# Minibinder variants against a bacterial NYN domain-containing protein

The starting design is a helical, 64-residue minibinder that cannot be placed with confidence on its target, a bacterial NYN domain-containing protein. All structures and effects described here come from computational prediction of the interface, not from measurement.

Target sequence: MKTVWIIDGAYLFNYGKSKPFDYLKLKNEITRLNGGPIRESYYLNSVSDPATDAQNAFHSWIKTAPPHGPKFRVQLYKLKKMHMNCAACGHSSDRWVQKGVDVGIATLIIKLAAQNVYDRLILSAGDGDFEDAISYVKSELHKEVWVSGSAASLSPDLQSYSDNVLWMEDMSPTIDRIS

Starting binder: MLDFENMTRDELVAASKKMSADELRELFGAMSDSNFYDLLDYIEDAGDTETEEMVIREEIEKRK

The two are predicted to dock like this:
């Protein structure tokens, strides 16, 4: 059984605000529930442009191997600076917009399935427009799809398309940050 | 010394905004890599103070 784990970094960040967890303990528990090793773990996130020292340090650390880090493959998308002009007054302003994470996740789901990199996908995400990608890899490529998330935030659509749901709440206290 | 291991994430981030540089050095120096790097994202989300920026940069360099 070849298993790939794909993580929406923002989803886990938001869960950790109210329920702190340890990334190493989470990967160990996901591996235990999978019943065998995870072939690759992908962590997708957005960062500022340029990324801050804190963002760089965190994303560098999660690439490192056990026991130091969880050994994730990191894909980062820079927040896009949108330059806005007011035609009436001539003022301009900038805003930061997220771009690419959902597209990157959908791309990995389909690409890795088509390349036969996995037999099972574990997806840590709460919502998103992944239903068509999940349906395709299940129906046409015969892949098993598990989703992992919180009862408070995991969309019913993702639940209904999955073969199994790994509730984050059921992993407590095993994954809880204590140290 | 704060007992950071028994604090919620929100409590620890709020406390960090009130710490002196020496208090922050003591706090971060007592943390495992897992706790330290994970905490950085939440401190950044809440907005670093100038003192926090300085001490965080020091601690990152020390752990390299």
């Amino acid at each position: 059984m070849k298993t790939v784990w794909i993580i929406d970094g923002a989803y886990l960040f938001n869960y950790g605000k109210s329920k702190p967890f340890d990334y190493l303990k989470l990967k160990n528990e996901i591996t235990r529930l999978n019943g065998g090793p995870i072939r690759e773990s992908y962590y997708l996130n957005s960062v500022s442009d340029p990324a801050t020292d804190a963002q760089n340090a965190f994303h560098s650390w999660i690439k490192t191997a056990p026991p130091h880090g969880p050994k994730f493959r990191v894909q980062l998308y820079k927040l896009k600076k949108m330059h806005m002009n007011c035609a009436a007054c001539g003022h301009s302003s900038d805003r930061w917009v997220q771009k690419g994470v959902d597209v990157g996740i959908a791309t990995l789901i389909i690409k890795l399935a088509a390349q036969n990199v996995y037999d099972r996908l574990i997806l840590s995400a709460g919502d998103g427009d992944f239903e068509d990608a999940i349906s395709y890899v299940k129906s046409e490529l015969h892949k098993e799809v598990w989703v992992s998330g919180s009862a408070a935030s995991l969309s019913p659509d993702l639940q209904s398309y999955s073969d199994n749901v790994l509730w984050m709440e059921d992993m407590s206290p095993t994954i809880d940050r204590i140290s | 010394m704060l007992d950071f291991e028994n604090m919620t994430r929100d409590e620890l981030v709020a406390a960090s905004k009130k710490m002196s540089a020496d208090e922050l050095r003591e706090l971060f120096g007592a943390m495992s890599d897992s706790n330290f790097y994970d905490l950085l994202d939440y401190i950044e989300d809440a907005g670093d103070t100038e003192t926090e920026e300085m001490v965080i940069r020091e601690e990152i360099e020390k752990r390299k």

Each round makes one mutation in the baseline, the best binder up to that point, and is judged against it.

1. S34L, in helix 3, is predicted to impair binding. It swaps a small hydroxyl side chain for a larger hydrophobic one, but neither version has a reliable placement from which to read a cause. Serine stays.

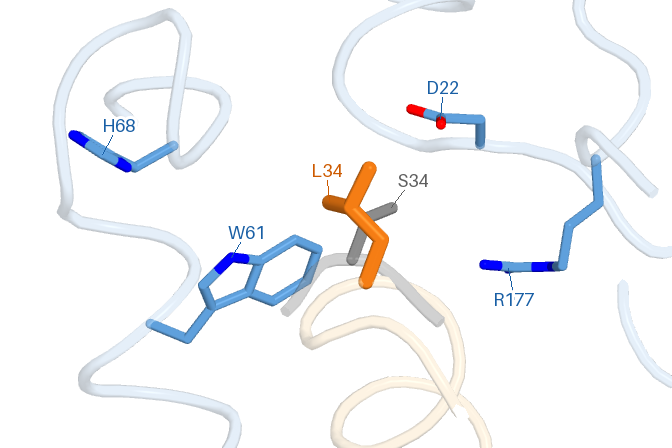
S34L with target D22, W61, H68 and R177; close-ups show the old side chain in gray, the new one in orange and target residues in blue. These views use one predicted model apiece and draw its polar contacts as dashes; some don't hold up in repeat predictions, and the text doesn't count them.

2. S32N, in a loop, leaves predicted binding about the same. One small polar residue replaces another, and the asparagine finds no consistent partner on the target. It is not kept.

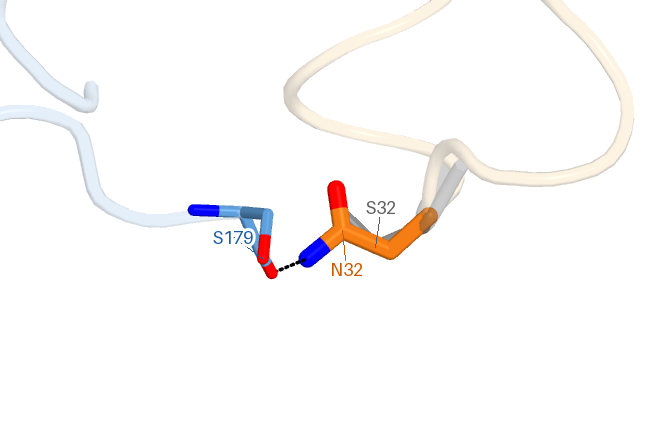
S32N with target S179.

3. With the loop mutation E5W, the design is predicted to bind more weakly. A bulky aromatic ring replaces a negative charge, but the binder's position remains too uncertain to explain the loss. Glutamate stays.

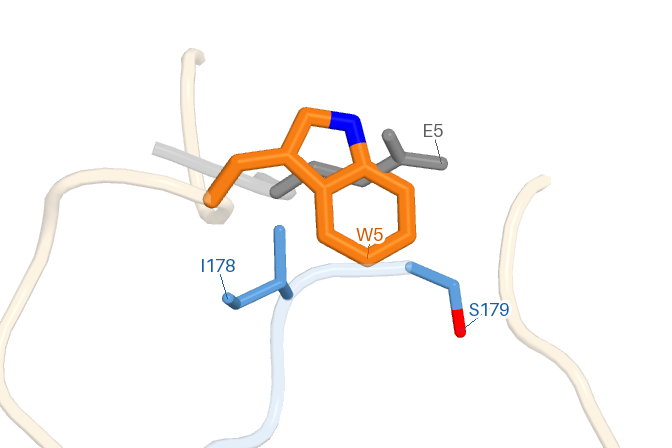
E5W with target I178 and S179.

4. E5R is expected to have little effect on affinity. Reversing the charge at this loop position leaves the placement unresolved, and the starting design is still the baseline.

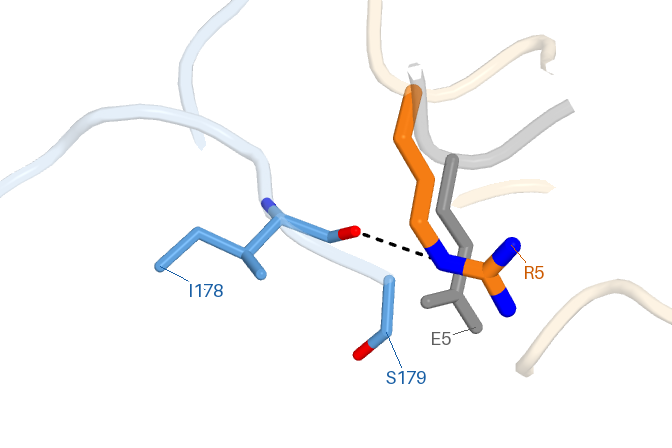
E5R with target I178 and S179.

5. D38Q, in helix 3, is predicted to improve binding greatly. The binder now has a defined seat, with Q38 lying against target D22, Y23 and W61 and hydrogen bonding to the Y23 backbone. Glutamine probably suits this site because it reaches farther than aspartate, can donate a hydrogen bond and brings no negative charge to target D22. The mutation joins the baseline.

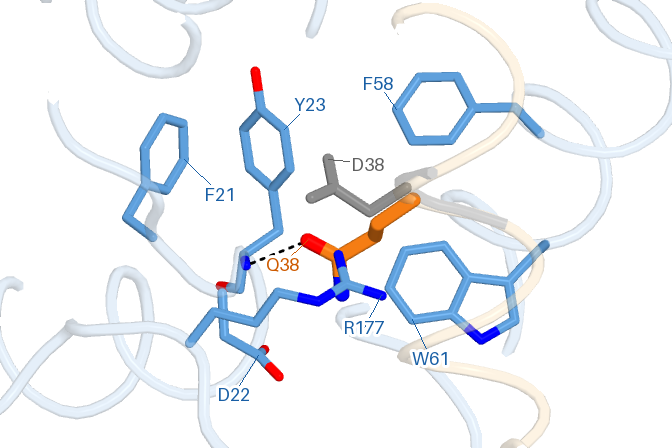
D38Q with target F21, D22, Y23, F58, W61 and R177.

6. Y42I, also in helix 3, brings a large predicted loss. Tyrosine rests against target F13, G16 and K17 and hydrogen bonds to the F13 backbone, whereas isoleucine only grazes target R177. Binder R9 also loses its contacts with target P20, F21 and R177, although binder E44 gains one with target A54. The site appears to need tyrosine's ring, its hydroxyl or both, and Y42 stays.

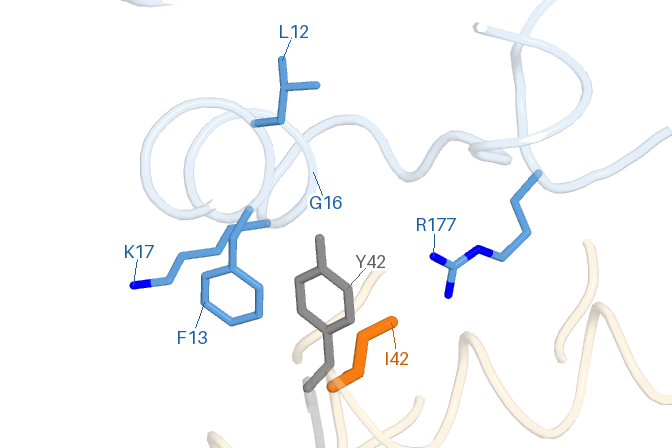
Y42I with target L12, F13, G16, K17 and R177.

7. T49D is expected to reduce affinity sharply. Neither residue at this loop position keeps hold of the target, yet contacts vanish elsewhere: binder S34 loses its hydrogen bond to target D22, and binder N35 and D41 come away from target R177 and F13, respectively. Added charge in an already acidic loop may disturb the neighboring helix 3, though no direct contact accounts for the result. Threonine is retained.

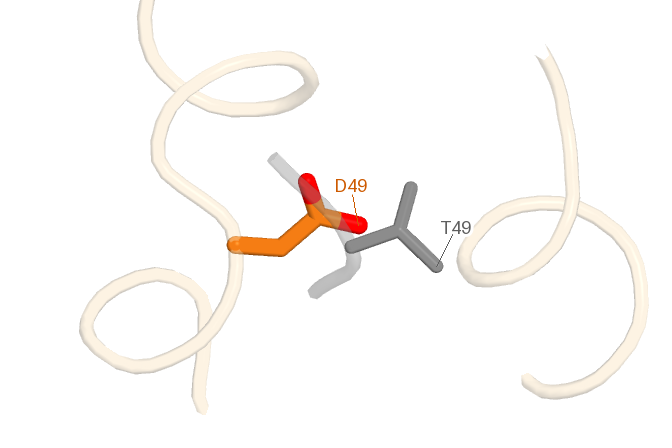
T49D, with no target residue near enough to draw.

8. R9P, in helix 1, is predicted to weaken binding. Arginine contacts target P20 and hydrogen bonds to the backbone of target F21, despite lying near the target's positively charged R177. Proline sits against target G16, K17 and P20 but cannot donate that bond. Binder Q38 picks up a bond to the F21 backbone, apparently without making up the difference. Arginine stays.

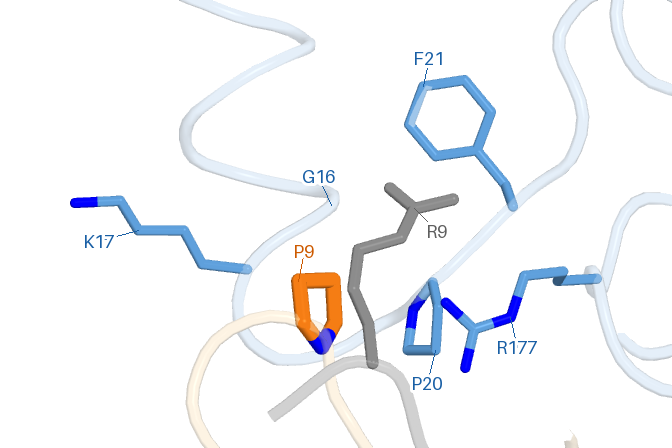
R9P with target G16, K17, P20, F21 and R177.

9. With F4W, in the N-terminal loop, the design is predicted to bind much more tightly. Phenylalanine has no lasting contact, while tryptophan lies against target R177 and hydrogen bonds to it through its own backbone. The backbone of binder E5 also bonds to R177, and binder R9 reaches target G16. The larger ring plausibly steadies the loop where its backbone can engage the arginine. F4W is carried forward alongside D38Q.

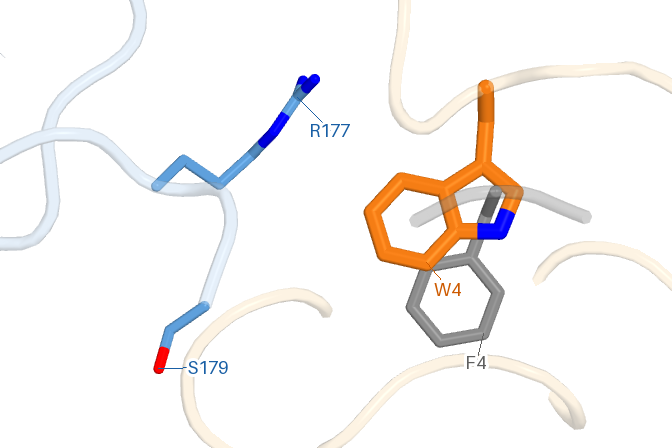
F4W with target R177 and S179.

10. E44A, in helix 3, gives a predicted gain in affinity. Glutamate hydrogen bonds to target T52 and contacts both T52 and Q55. Alanine keeps only the Q55 contact, while binder I56 now meets target A54. A small, neutral, helix-favoring residue may let the surfaces settle together, outweighing the lost bond. E44A enters the baseline.

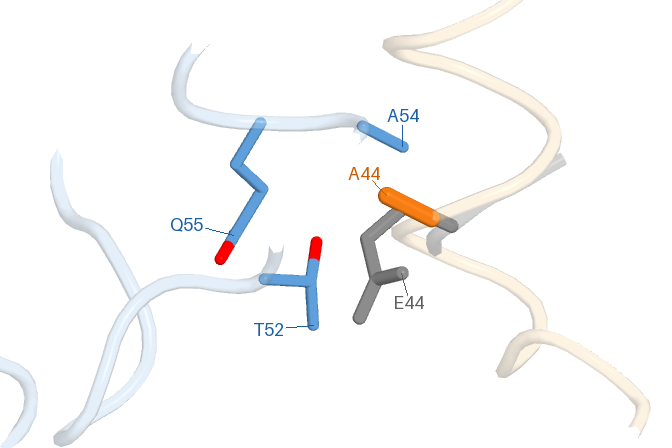
E44A with target T52, A54 and Q55.

11. Q38R is predicted to impair binding severely. In the baseline, glutamine nestles among target D22, Y23, F58 and W61, hydrogen bonding to D22 and the Y23 backbone. With arginine, the binder no longer has a dependable placement. Although its charge would complement D22, arginine is probably too long or too highly charged for this largely aromatic site. Glutamine stays.

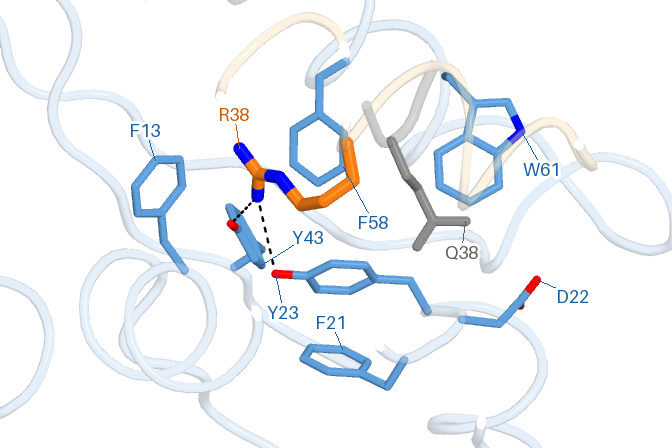
Q38R with target F13, F21, D22, Y23, Y43, F58 and W61.

12. D48I, in the loop after helix 3, makes little difference to predicted binding. Aspartate brushes target T52 and A54, and isoleucine brushes only A54. Binder I56 loses its contact with A54, and binder E53 approaches the like charge of target D53, with no clear net cost. The baseline is unchanged.

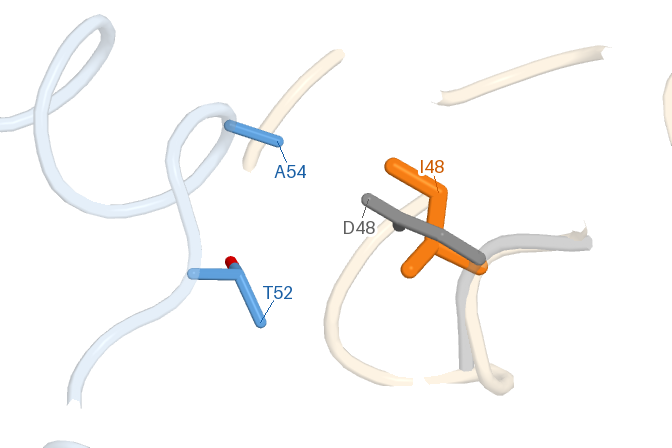
D48I with target T52 and A54.

13. D41I, in helix 3, is expected to leave affinity much as it is. Isoleucine retains aspartate's contacts with target F13 and F58 and adds target Q55. A hydrophobic side chain looks a better match for those rings, and the contacts do not explain why it brings no benefit. It is not adopted.

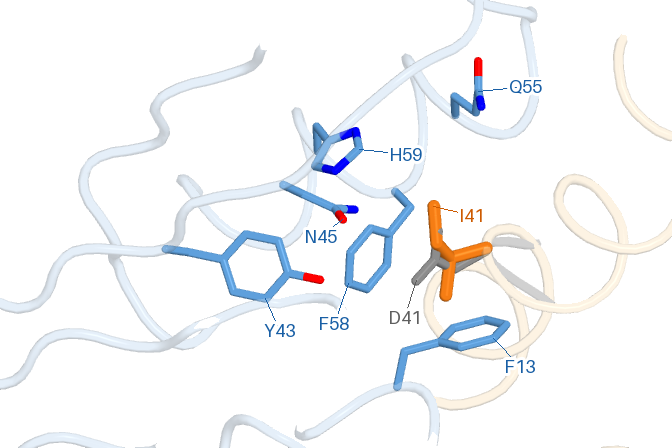
D41I with target F13, Y43, N45, Q55, F58 and H59.

14. D41L yields no clear predicted gain or loss. Leucine also lies against target F13 and F58, while binder A44 parts from target Q55. Together with the previous round, this suggests that position 41 tolerates acidic and aliphatic residues alike. Aspartate remains.

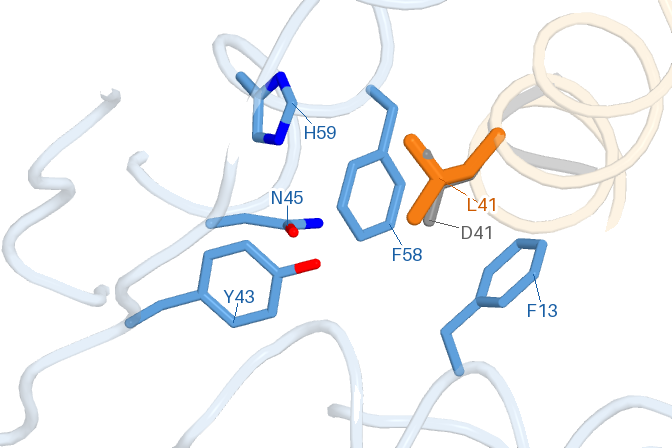
D41L with target F13, Y43, N45, F58 and H59.

15. T8W, in the loop just before helix 1, is expected to reduce affinity. Both residues contact target S18, but with tryptophan the hydrogen bond between the backbones of binder D10 and target K17 disappears. Threonine often caps the start of a helix, so a bulky replacement may shift this end of helix 1. Threonine stays.

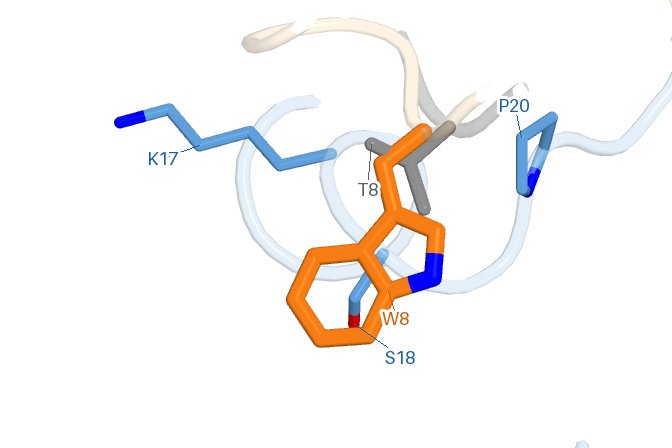
T8W with target K17, S18 and P20.

16. With D48L, the design is predicted to bind about as tightly as the baseline. Leucine makes fuller contact with target T52 than aspartate does, but binder A44 loses touch with target Q55. The two changes may offset each other, and the mutation is dropped.

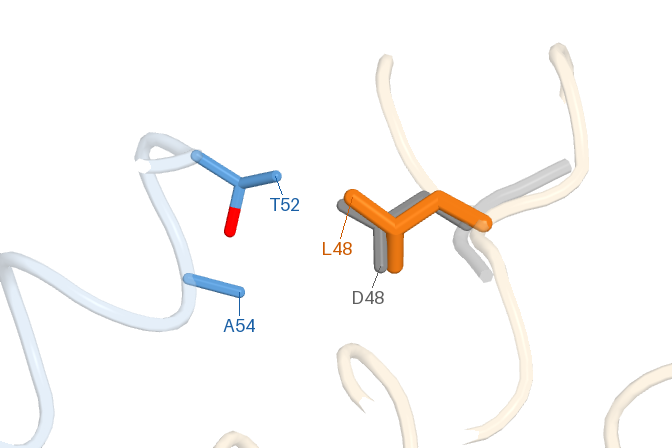
D48L with target T52 and A54.

17. D48Q leaves expected affinity essentially unchanged. Like aspartate, glutamine only skims target T52 and A54, and the contact between binder I56 and A54 is lost. Acidic, neutral polar and hydrophobic residues fare alike here, suggesting a peripheral position. D48 stays.

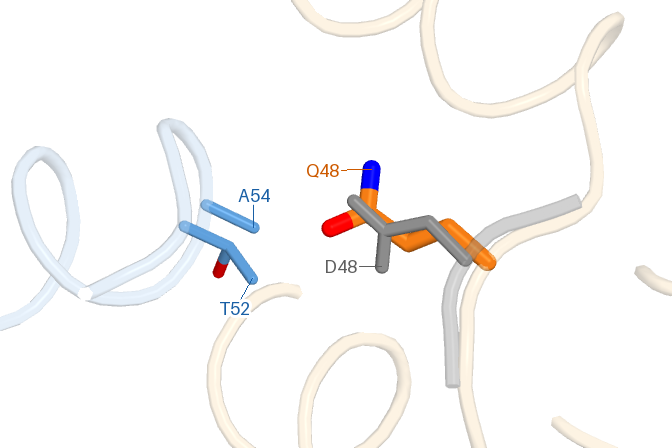
D48Q with target T52 and A54.

18. D10E, in helix 1, has no appreciable effect on predicted binding. Glutamate gives up aspartate's packing against target K17 but preserves the hydrogen bond between their backbones, which may be the more important interaction. The baseline keeps aspartate.

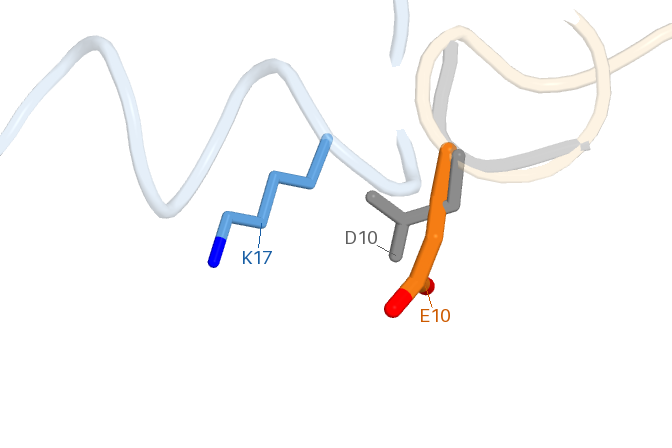
D10E with target K17.

The best design in the series carries F4W, D38Q and E44A. It has a confidently modelled interface and is predicted to bind far more tightly than the starting design.

Final binder: MLDWENMTRDELVAASKKMSADELRELFGAMSDSNFYQLLDYIADAGDTETEEMVIREEIEKRK

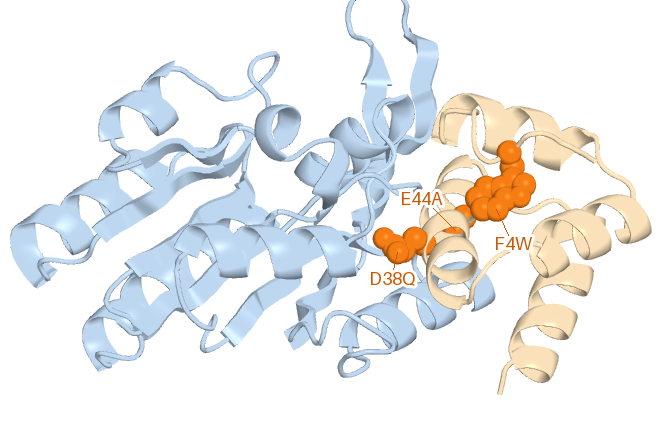
The final complex, with the target in pale blue, the binder in pale orange and the side chains from F4W, D38Q and E44A as orange spheres.

The predictions favor a binder that lays helix 3 across the target's aromatic surface at F13, Y23, F58 and W61. Binder position 38 does best with glutamine, a neutral amide that bonds to target D22 and the Y23 backbone. Position 42 favors tyrosine, which covers target F13, G16 and K17 and bonds to the F13 backbone. At position 44, beside target Q55, small alanine is preferred to glutamate. Binder Y37 against target W61, and a salt bridge from R57 in helix 4 to target D53, extend the modelled interface, though neither is tested by mutation.

The binder's N-terminal segment supplies a second anchor. The predictions favor tryptophan at position 4, against target R177 and I178, with the backbones of binder residues 4, 5 and 7 bonding to R177. They also favor keeping binder T8 and R9, where the start of helix 1 meets the backbone of target K17.

The binder residues to avoid on this evidence are aspartate or arginine at 38, isoleucine at 42, aspartate at 49, proline at 9 and tryptophan at 8. Tryptophan at 5 and leucine at 34 are also disfavored, though tried only in the poorly placed starting design. Positions 41 and 48 accept hydrophobic side chains, but with no predicted gain in affinity.